# Nanobody design against a bacterial biotin/lipoyl-binding carrier protein

The target was a bacterial biotin/lipoyl-binding carrier protein, possibly a single domain of a longer chain. The site combined a stretch of β-strand with neighbouring loops, and the binder was a 113-residue nanobody (VHH).

Target sequence: MEDGFPVRAELPGTVAAVLVTAGSEVEAGATLVLLDSMKMEIPVLAPRAGHVRRVVVGPGDRLQQGDLVAVLDPALT

Starting nanobody: EVQLVESGGGVVQPGGSLRLSCVASRITFPIKYMAWYRQTPGNQRDWLATISLDGSATYADSVKGRFTVSRDNAKNTVYLQMNSLRPEDTALYYCRDLDRNYWGQGTLVTVSS

Folding the sequences together gives this model.
Amino acid sequence: MEDGFPVRAELPGTVAAVLVTAGSEVEAGATLVLLDSMKMEIPVLAPRAGHVRRVVVGPGDRLQQGDLVAVLDPALT
Amino acid sequence: EVQLVESGGGVVQPGGSLRLSCVASRITFPIKYMAWYRQTPGNQRDWLATISLDGSATYADSVKGRFTVSRDNAKNTVYLQMNSLRPEDTALYYCRDLDRNYWGQGTLVTVSS
């Protein structure tokens, strides 16, 4: 039950790509989003296995450290 | 799996300098993106700088001009040169492999008169 696991940006950057959608199953370490940070392509990684409840960012969004990127649920299947 | 060990922390007076090291081991290929963070009690880890494999670096505004990140790929080591230190720089400093999402144990920096 509960609120799911938030995945937040850990450095500033602009969303270059979103690689998952709601319902995607992910393993720990899977890339959810790519951030463009000053010519560096930094992955936003799933900190745990689960399925994606929601992705709250899209390409072109500018993020600061701490901004919500996605919410994961435990892998139930 | 990668292991990261920070060193070089200590006690310095305001205006002083320190150089931190982050040595990586247990890797089969170089770390593509390494970042430095710091953490004060009760707060999240704040991003400070990122350096890429080719030596290109970016910095948080709070440390730009005072901190310089560099790397020696032959030694699998990343450095953080900290100059013009202020009491608010007191924190536990961590290095982090951004592609493999591993953290070091941290090295403590205390800036006090």

All structures and binding outcomes here were predicted by computation, and none was measured. Numbering runs sequentially along each chain rather than following an antibody scheme. In each round a script changed the incumbent, the best design up to that point, and the variant was compared with it.

## Round 1: Y33F/L98V

With Y33F in CDR1 and L98V in CDR3, the nanobody was expected to be a much weaker binder. In the starting design, Y33 lay against target M40, E41 and I42 and hydrogen-bonded to the E41 backbone, while L98 rested on target I42. The variant lacked the hydroxyl, had a shorter side chain at 98 and could not be placed reliably. This round alone could not separate the two changes.

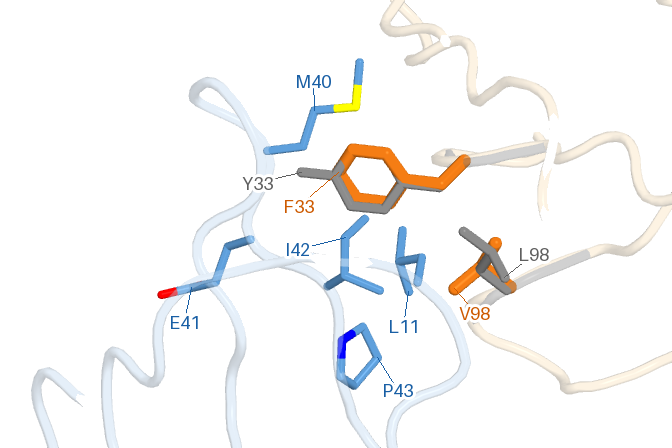
Y33F/L98V overlaid on the earlier pose near target L11 and M40 to P43, with old side chains gray, new ones orange and target residues blue. Here and below, any dashes link polar atoms that lie close in one sampled model; the discussion ignores those that don't recur across predictions.

## Round 2: Y33K/T58V

Pairing Y33K with T58V in CDR2 also gave what was expected to be a much weaker binder. Lysine replaced the ring on target M40 to I42 with a flexible, charged chain, and valine removed the hydroxyl from T58, which had sat against target M38. No dependable binding mode emerged, and either change could have been responsible.

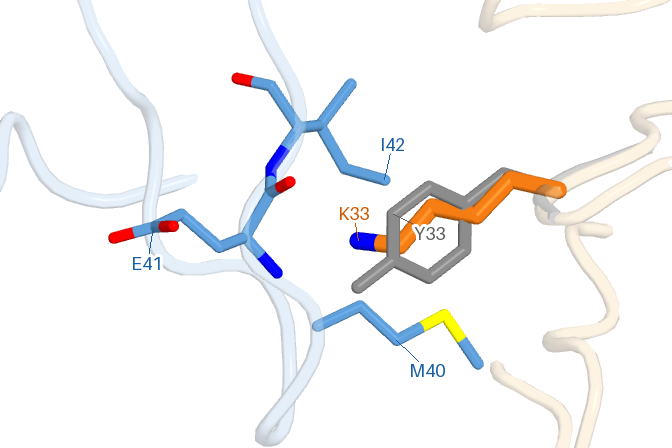
Y33K overlaid on the earlier pose beside target M40, E41 and I42.

## Round 3: L98V

L98V alone was expected to make a much weaker binder, and its placement was again uncertain. Valine is shorter than leucine and branches nearer the backbone, so it probably could not reproduce the fit against target I42. This change was enough to account for round 1.

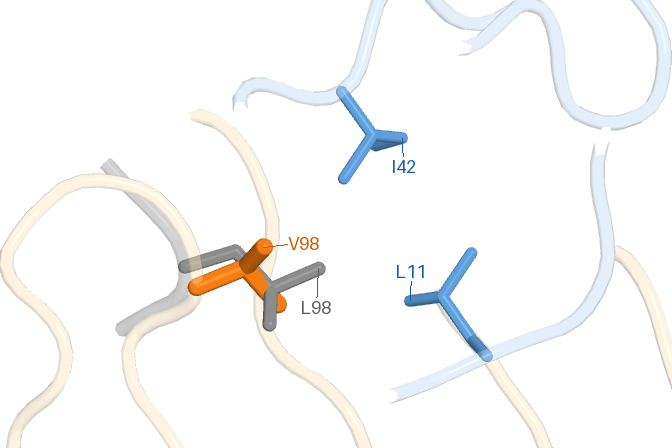
L98V with target L11 and I42.

## Round 4: R96N

The CDR3 change R96N was expected to yield a far weaker binder. R96 had leaned on target E10 and formed a salt bridge with it. Asparagine, short and neutral, could not supply that charge pairing, which may be why the model found no trustworthy arrangement.

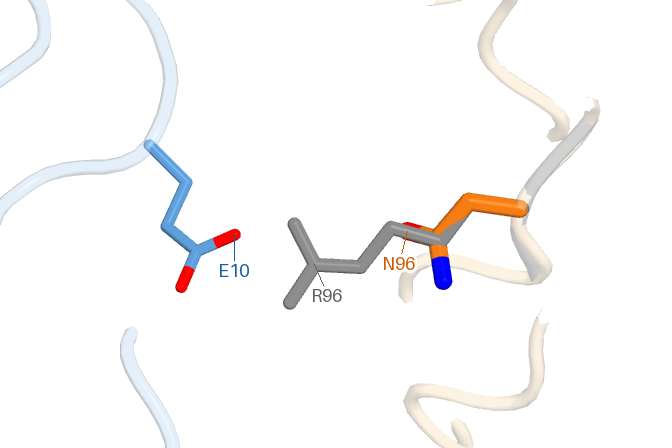
R96N overlaid on the earlier pose next to target E10.

## Round 5: A57E

A57E in CDR2 was expected to leave binding about the same, and the starting design remained the incumbent. Alanine and glutamate both only grazed target M40, suggesting a peripheral position with room for a charge.

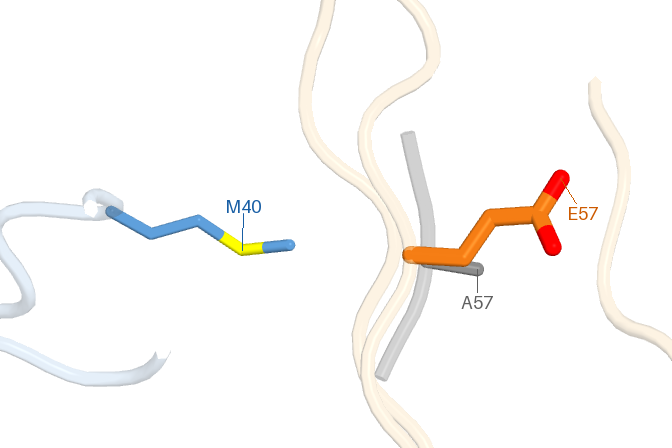
A57E near target M40.

## Round 6: Y33F/D99E

The Y33F/D99E variant was expected to be a weaker binder. It gave up the Y33 hydrogen bond to target E41 and lengthened an acidic CDR3 residue that had only brushed target P43 and L45. The complex was too uncertain to show which change mattered.

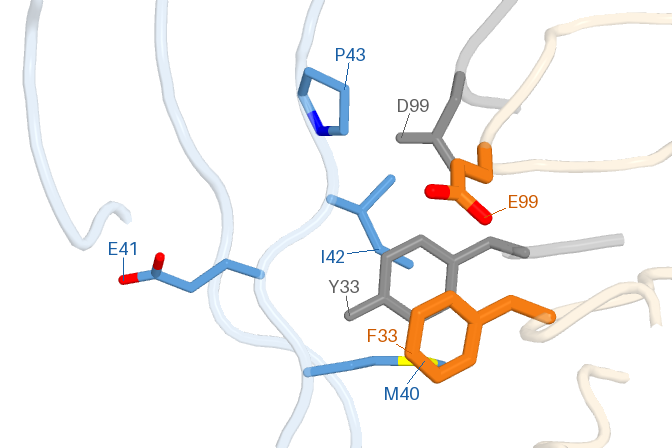
Y33F/D99E with target M40 to P43.

## Round 7: T58G

T58G was expected to give a stronger binder and became the incumbent. Threonine had pressed on target M38, whereas glycine made only glancing contact with M38 and M40. A gain from less contact suggested that the branched side chain had crowded these methionines, or that CDR2 benefited from glycine's backbone freedom.

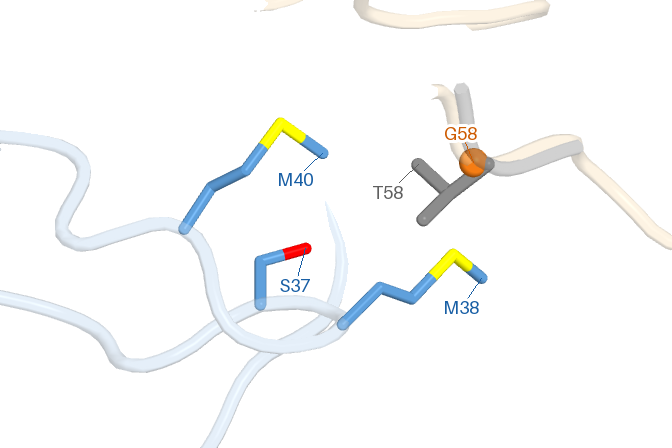
T58G beside target S37, M38 and M40.

## Round 8: Y33F

Tested alone on the new incumbent, Y33F was expected to bind about as well and was not kept. Phenylalanine lost the hydrogen bond to the target E41 backbone but still covered M40, E41 and I42, and also reached P43. With G58 present, the ring appeared to matter more than its hydroxyl. That cast suspicion on D99E in round 6, although the backgrounds differed.

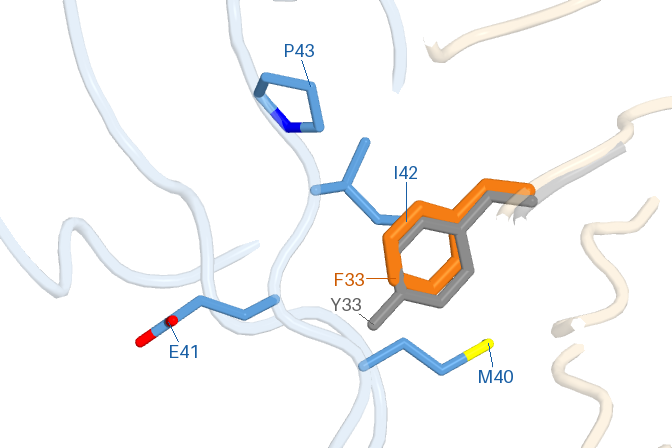
Y33F against target M40 to P43.

## Round 9: R100K

No real difference in binding was expected from R100K in CDR3, so arginine stayed. Both residues merely skimmed target L45, and the swap preserved the positive charge.

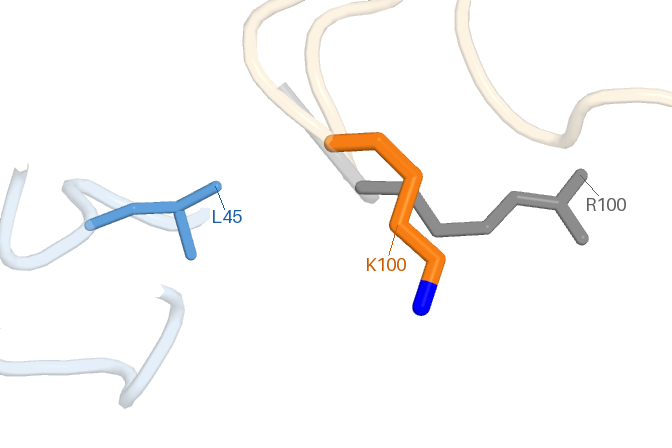
R100K near target L45.

## Round 10: S56L/N101M

Together, S56L in CDR2 and N101M in CDR3 were expected to make a stronger binder, and both were carried forward. Serine had hardly met target M40, but leucine settled against K39 and M40. Asparagine had only grazed target L45, but methionine lay along L45, A46 and P47. Each put a larger nonpolar side chain on a largely nonpolar surface, though their shares of the gain could not be separated here.

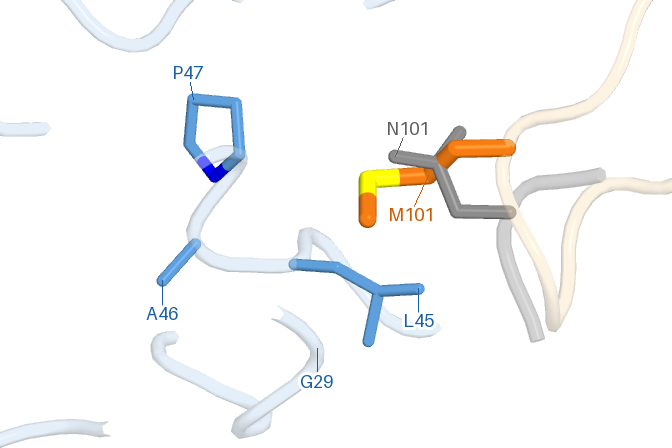
N101M with target G29, L45, A46 and P47.

## Round 11: R96K

The R96K variant was expected to be a comparable binder and did not displace the incumbent. Lysine kept the salt bridge to target E10 and also rested against that residue. Unlike the asparagine of round 4, it offered both reach and positive charge.

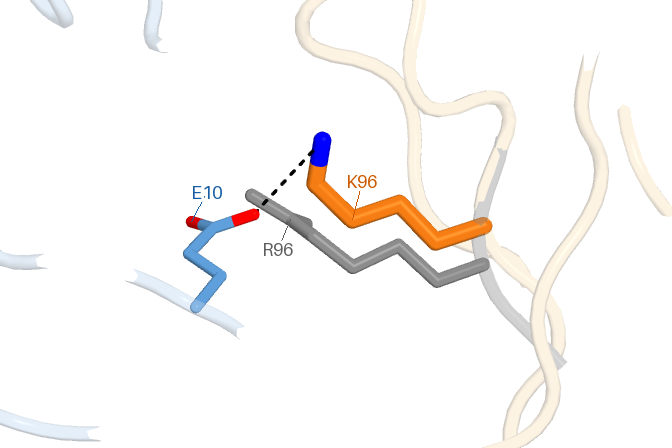
R96K facing target E10.

## Round 12: M101N

The reversion M101N was expected to bind about equally well, and M101 was retained. Asparagine gave up the contacts with target A46 and P47 and made only light contact with L45. Since that cost nothing evident, S56L probably supplied most of the gain in round 10.

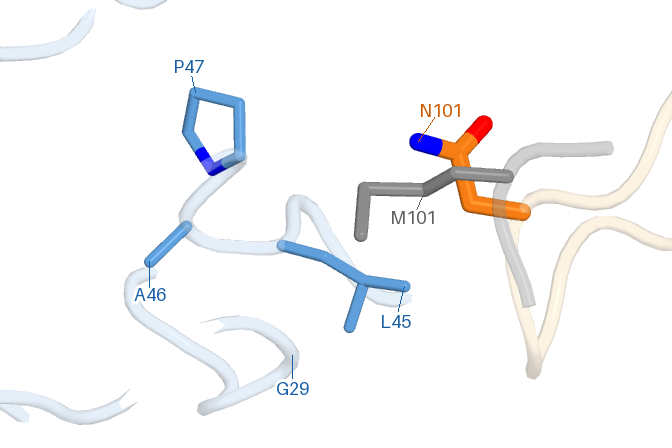
M101N with target G29, L45, A46 and P47.

## Round 13: Y33D

A much weaker binder was expected from Y33D. Tyrosine had spanned target M40 to P43 and hydrogen-bonded to the E41 backbone, but aspartate held only I42. The nanobody's L56 also lost its contact with target M40. Removing the ring, and placing a negative charge near E41, plausibly loosened the surrounding interface.

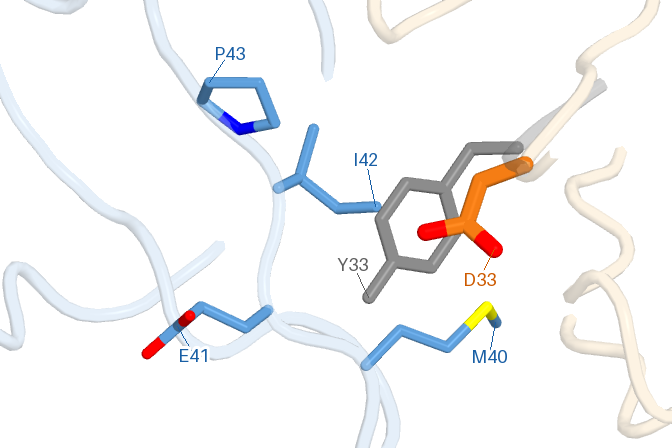
Y33D against target M40 to P43.

## Round 14: G58T

Restoring threonine with G58T was expected to produce a far weaker binder. It pressed on target M38 and M40, which glycine had only brushed, while the nanobody's framework W47 lost its contact with M38. This supported the crowding explanation from round 7: an empty position 58 may let M38 settle against the tryptophan.

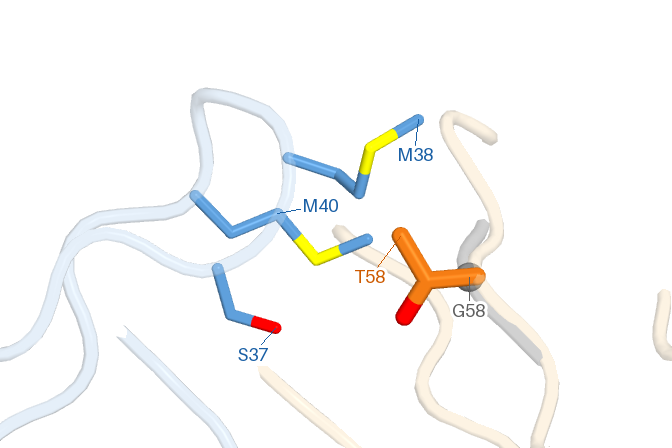
G58T beside target S37, M38 and M40.

## Round 15: D99I

With D99I, the nanobody was expected to be a much stronger binder, and this variant became the incumbent. Aspartate had sat loosely by target P43 and L45, whereas isoleucine nestled against P43. A hydrophobic side chain likely suited the proline ring better than a carboxylate, which is costly to shield from water. The poor result with glutamate in round 6 fitted this reading without proving it.

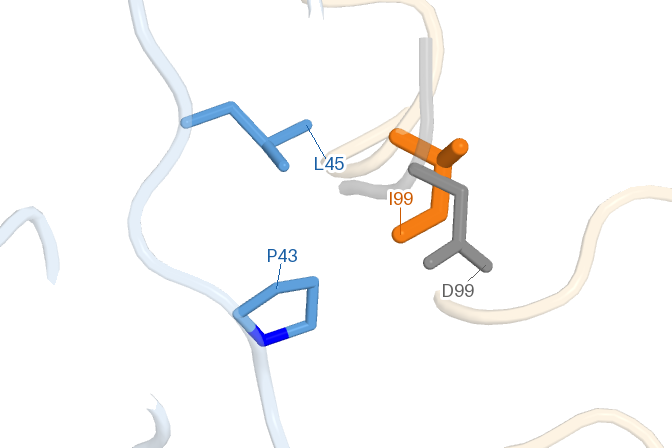
D99I next to target P43 and L45.

## Round 16: I51R

I51R in CDR2 was expected to make a weaker binder. Isoleucine had made marginal contact with target M40, and arginine made no lasting contact at all, so the interface explained little. This position usually faces into the nanobody fold, and arginine may have disturbed the support for CDR2.

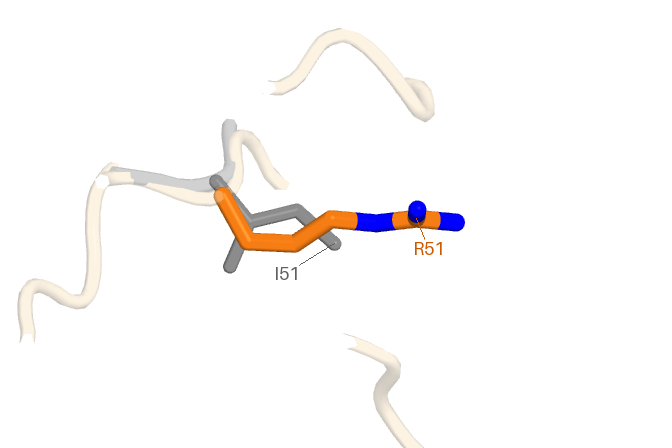
I51R, with no target residue close enough to be drawn.

## Round 17: Y33D

On the incumbent carrying I99, Y33D was again expected to be a much weaker binder. This time the complex could not be modelled with confidence. The gain at 99 evidently did not make up for losing the ring across target M40 to P43.

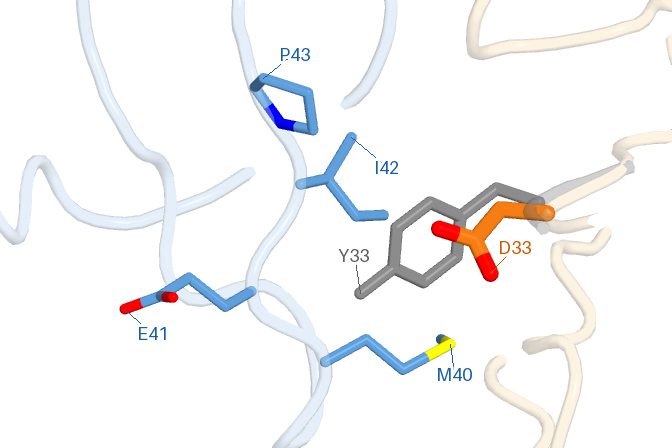
Y33D overlaid on the earlier pose beside target M40 to P43.

## Round 18: R96H

R96H was expected to leave binding roughly unchanged and was not adopted. Histidine replaced the close contact and salt bridge at target E10 with a hydrogen bond. A salt bridge therefore seemed dispensable in this design, provided E10 still had a polar partner. Asparagine may have lacked the reach or geometry, though it was tested only on the starting design.

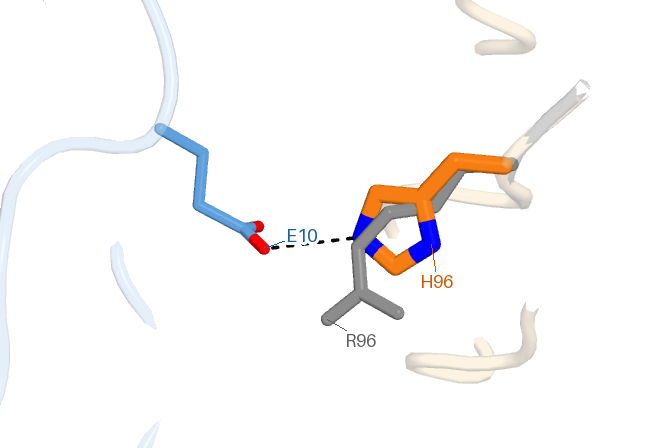
R96H facing target E10.

## Round 19: Y33W

The Y33W variant was expected to be a far weaker binder, and no reliable placement was found for it. Tyrosine had fitted along target M40 to P43, and phenylalanine had been tolerated in round 8. Tryptophan's larger double ring probably did not fit the same space.

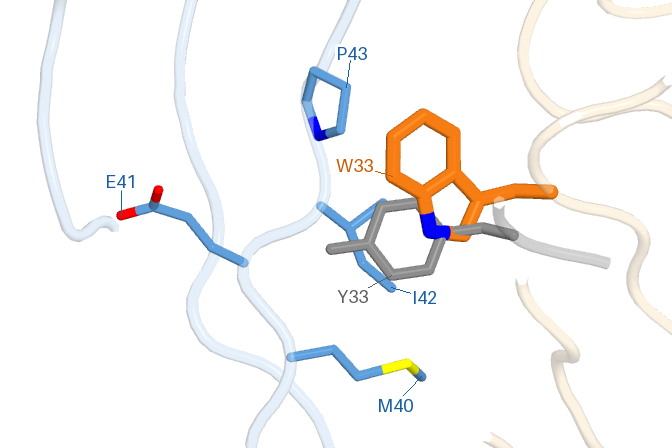
Y33W against target M40 to P43.

## The final design

The best design came from round 15 and carried S56L/T58G/D99I/N101M. It was expected to be a much stronger binder than the starting nanobody, and its interface was predicted with confidence.

Final sequence: EVQLVESGGGVVQPGGSLRLSCVASRITFPIKYMAWYRQTPGNQRDWLATISLDGLAGYADSVKGRFTVSRDNAKNTVYLQMNSLRPEDTALYYCRDLIRMYWGQGTLVTVSS

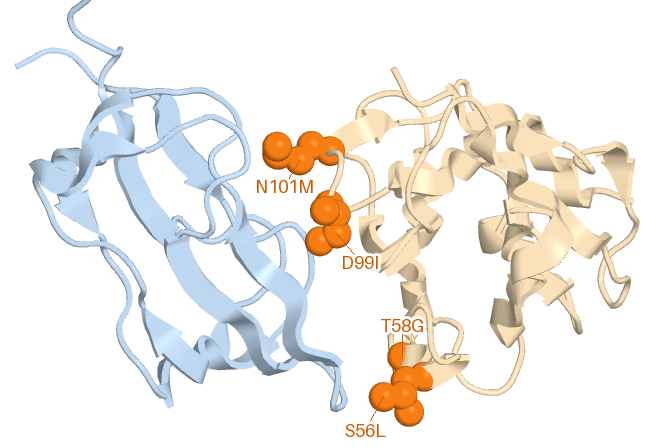
The final complex, with the target pale blue, the nanobody pale orange and side chains that differ from the start shown as orange spheres.

## What the target wants

The predictions favored nonpolar cover along the target strand from M40 to P43. That meant a single aromatic ring at nanobody position 33, leucine at 98 against I42 and isoleucine at 99 against P43. Leucine at 56 probably helped on M40, while glycine at 58 appeared to leave room for target M38 to meet W47. Target E10 was best served by a partner able to reach it from position 96, whether arginine, lysine or histidine.

Other nanobody contacts were present from start to finish but never varied. Y37 hydrogen-bonded to the target E10 backbone, R45 and W47 made backbone hydrogen bonds to Q65, W47 covered L11 and P12, and T50 and S52 lay on M40. Positions 57, 100 and 101 tolerated the swaps tried.

The predictions argued against aspartate or tryptophan at 33, and probably lysine, which was tested only in a pair. They also disfavored arginine at 51, threonine at 58, asparagine at 96, valine at 98 and an acidic side chain at 99.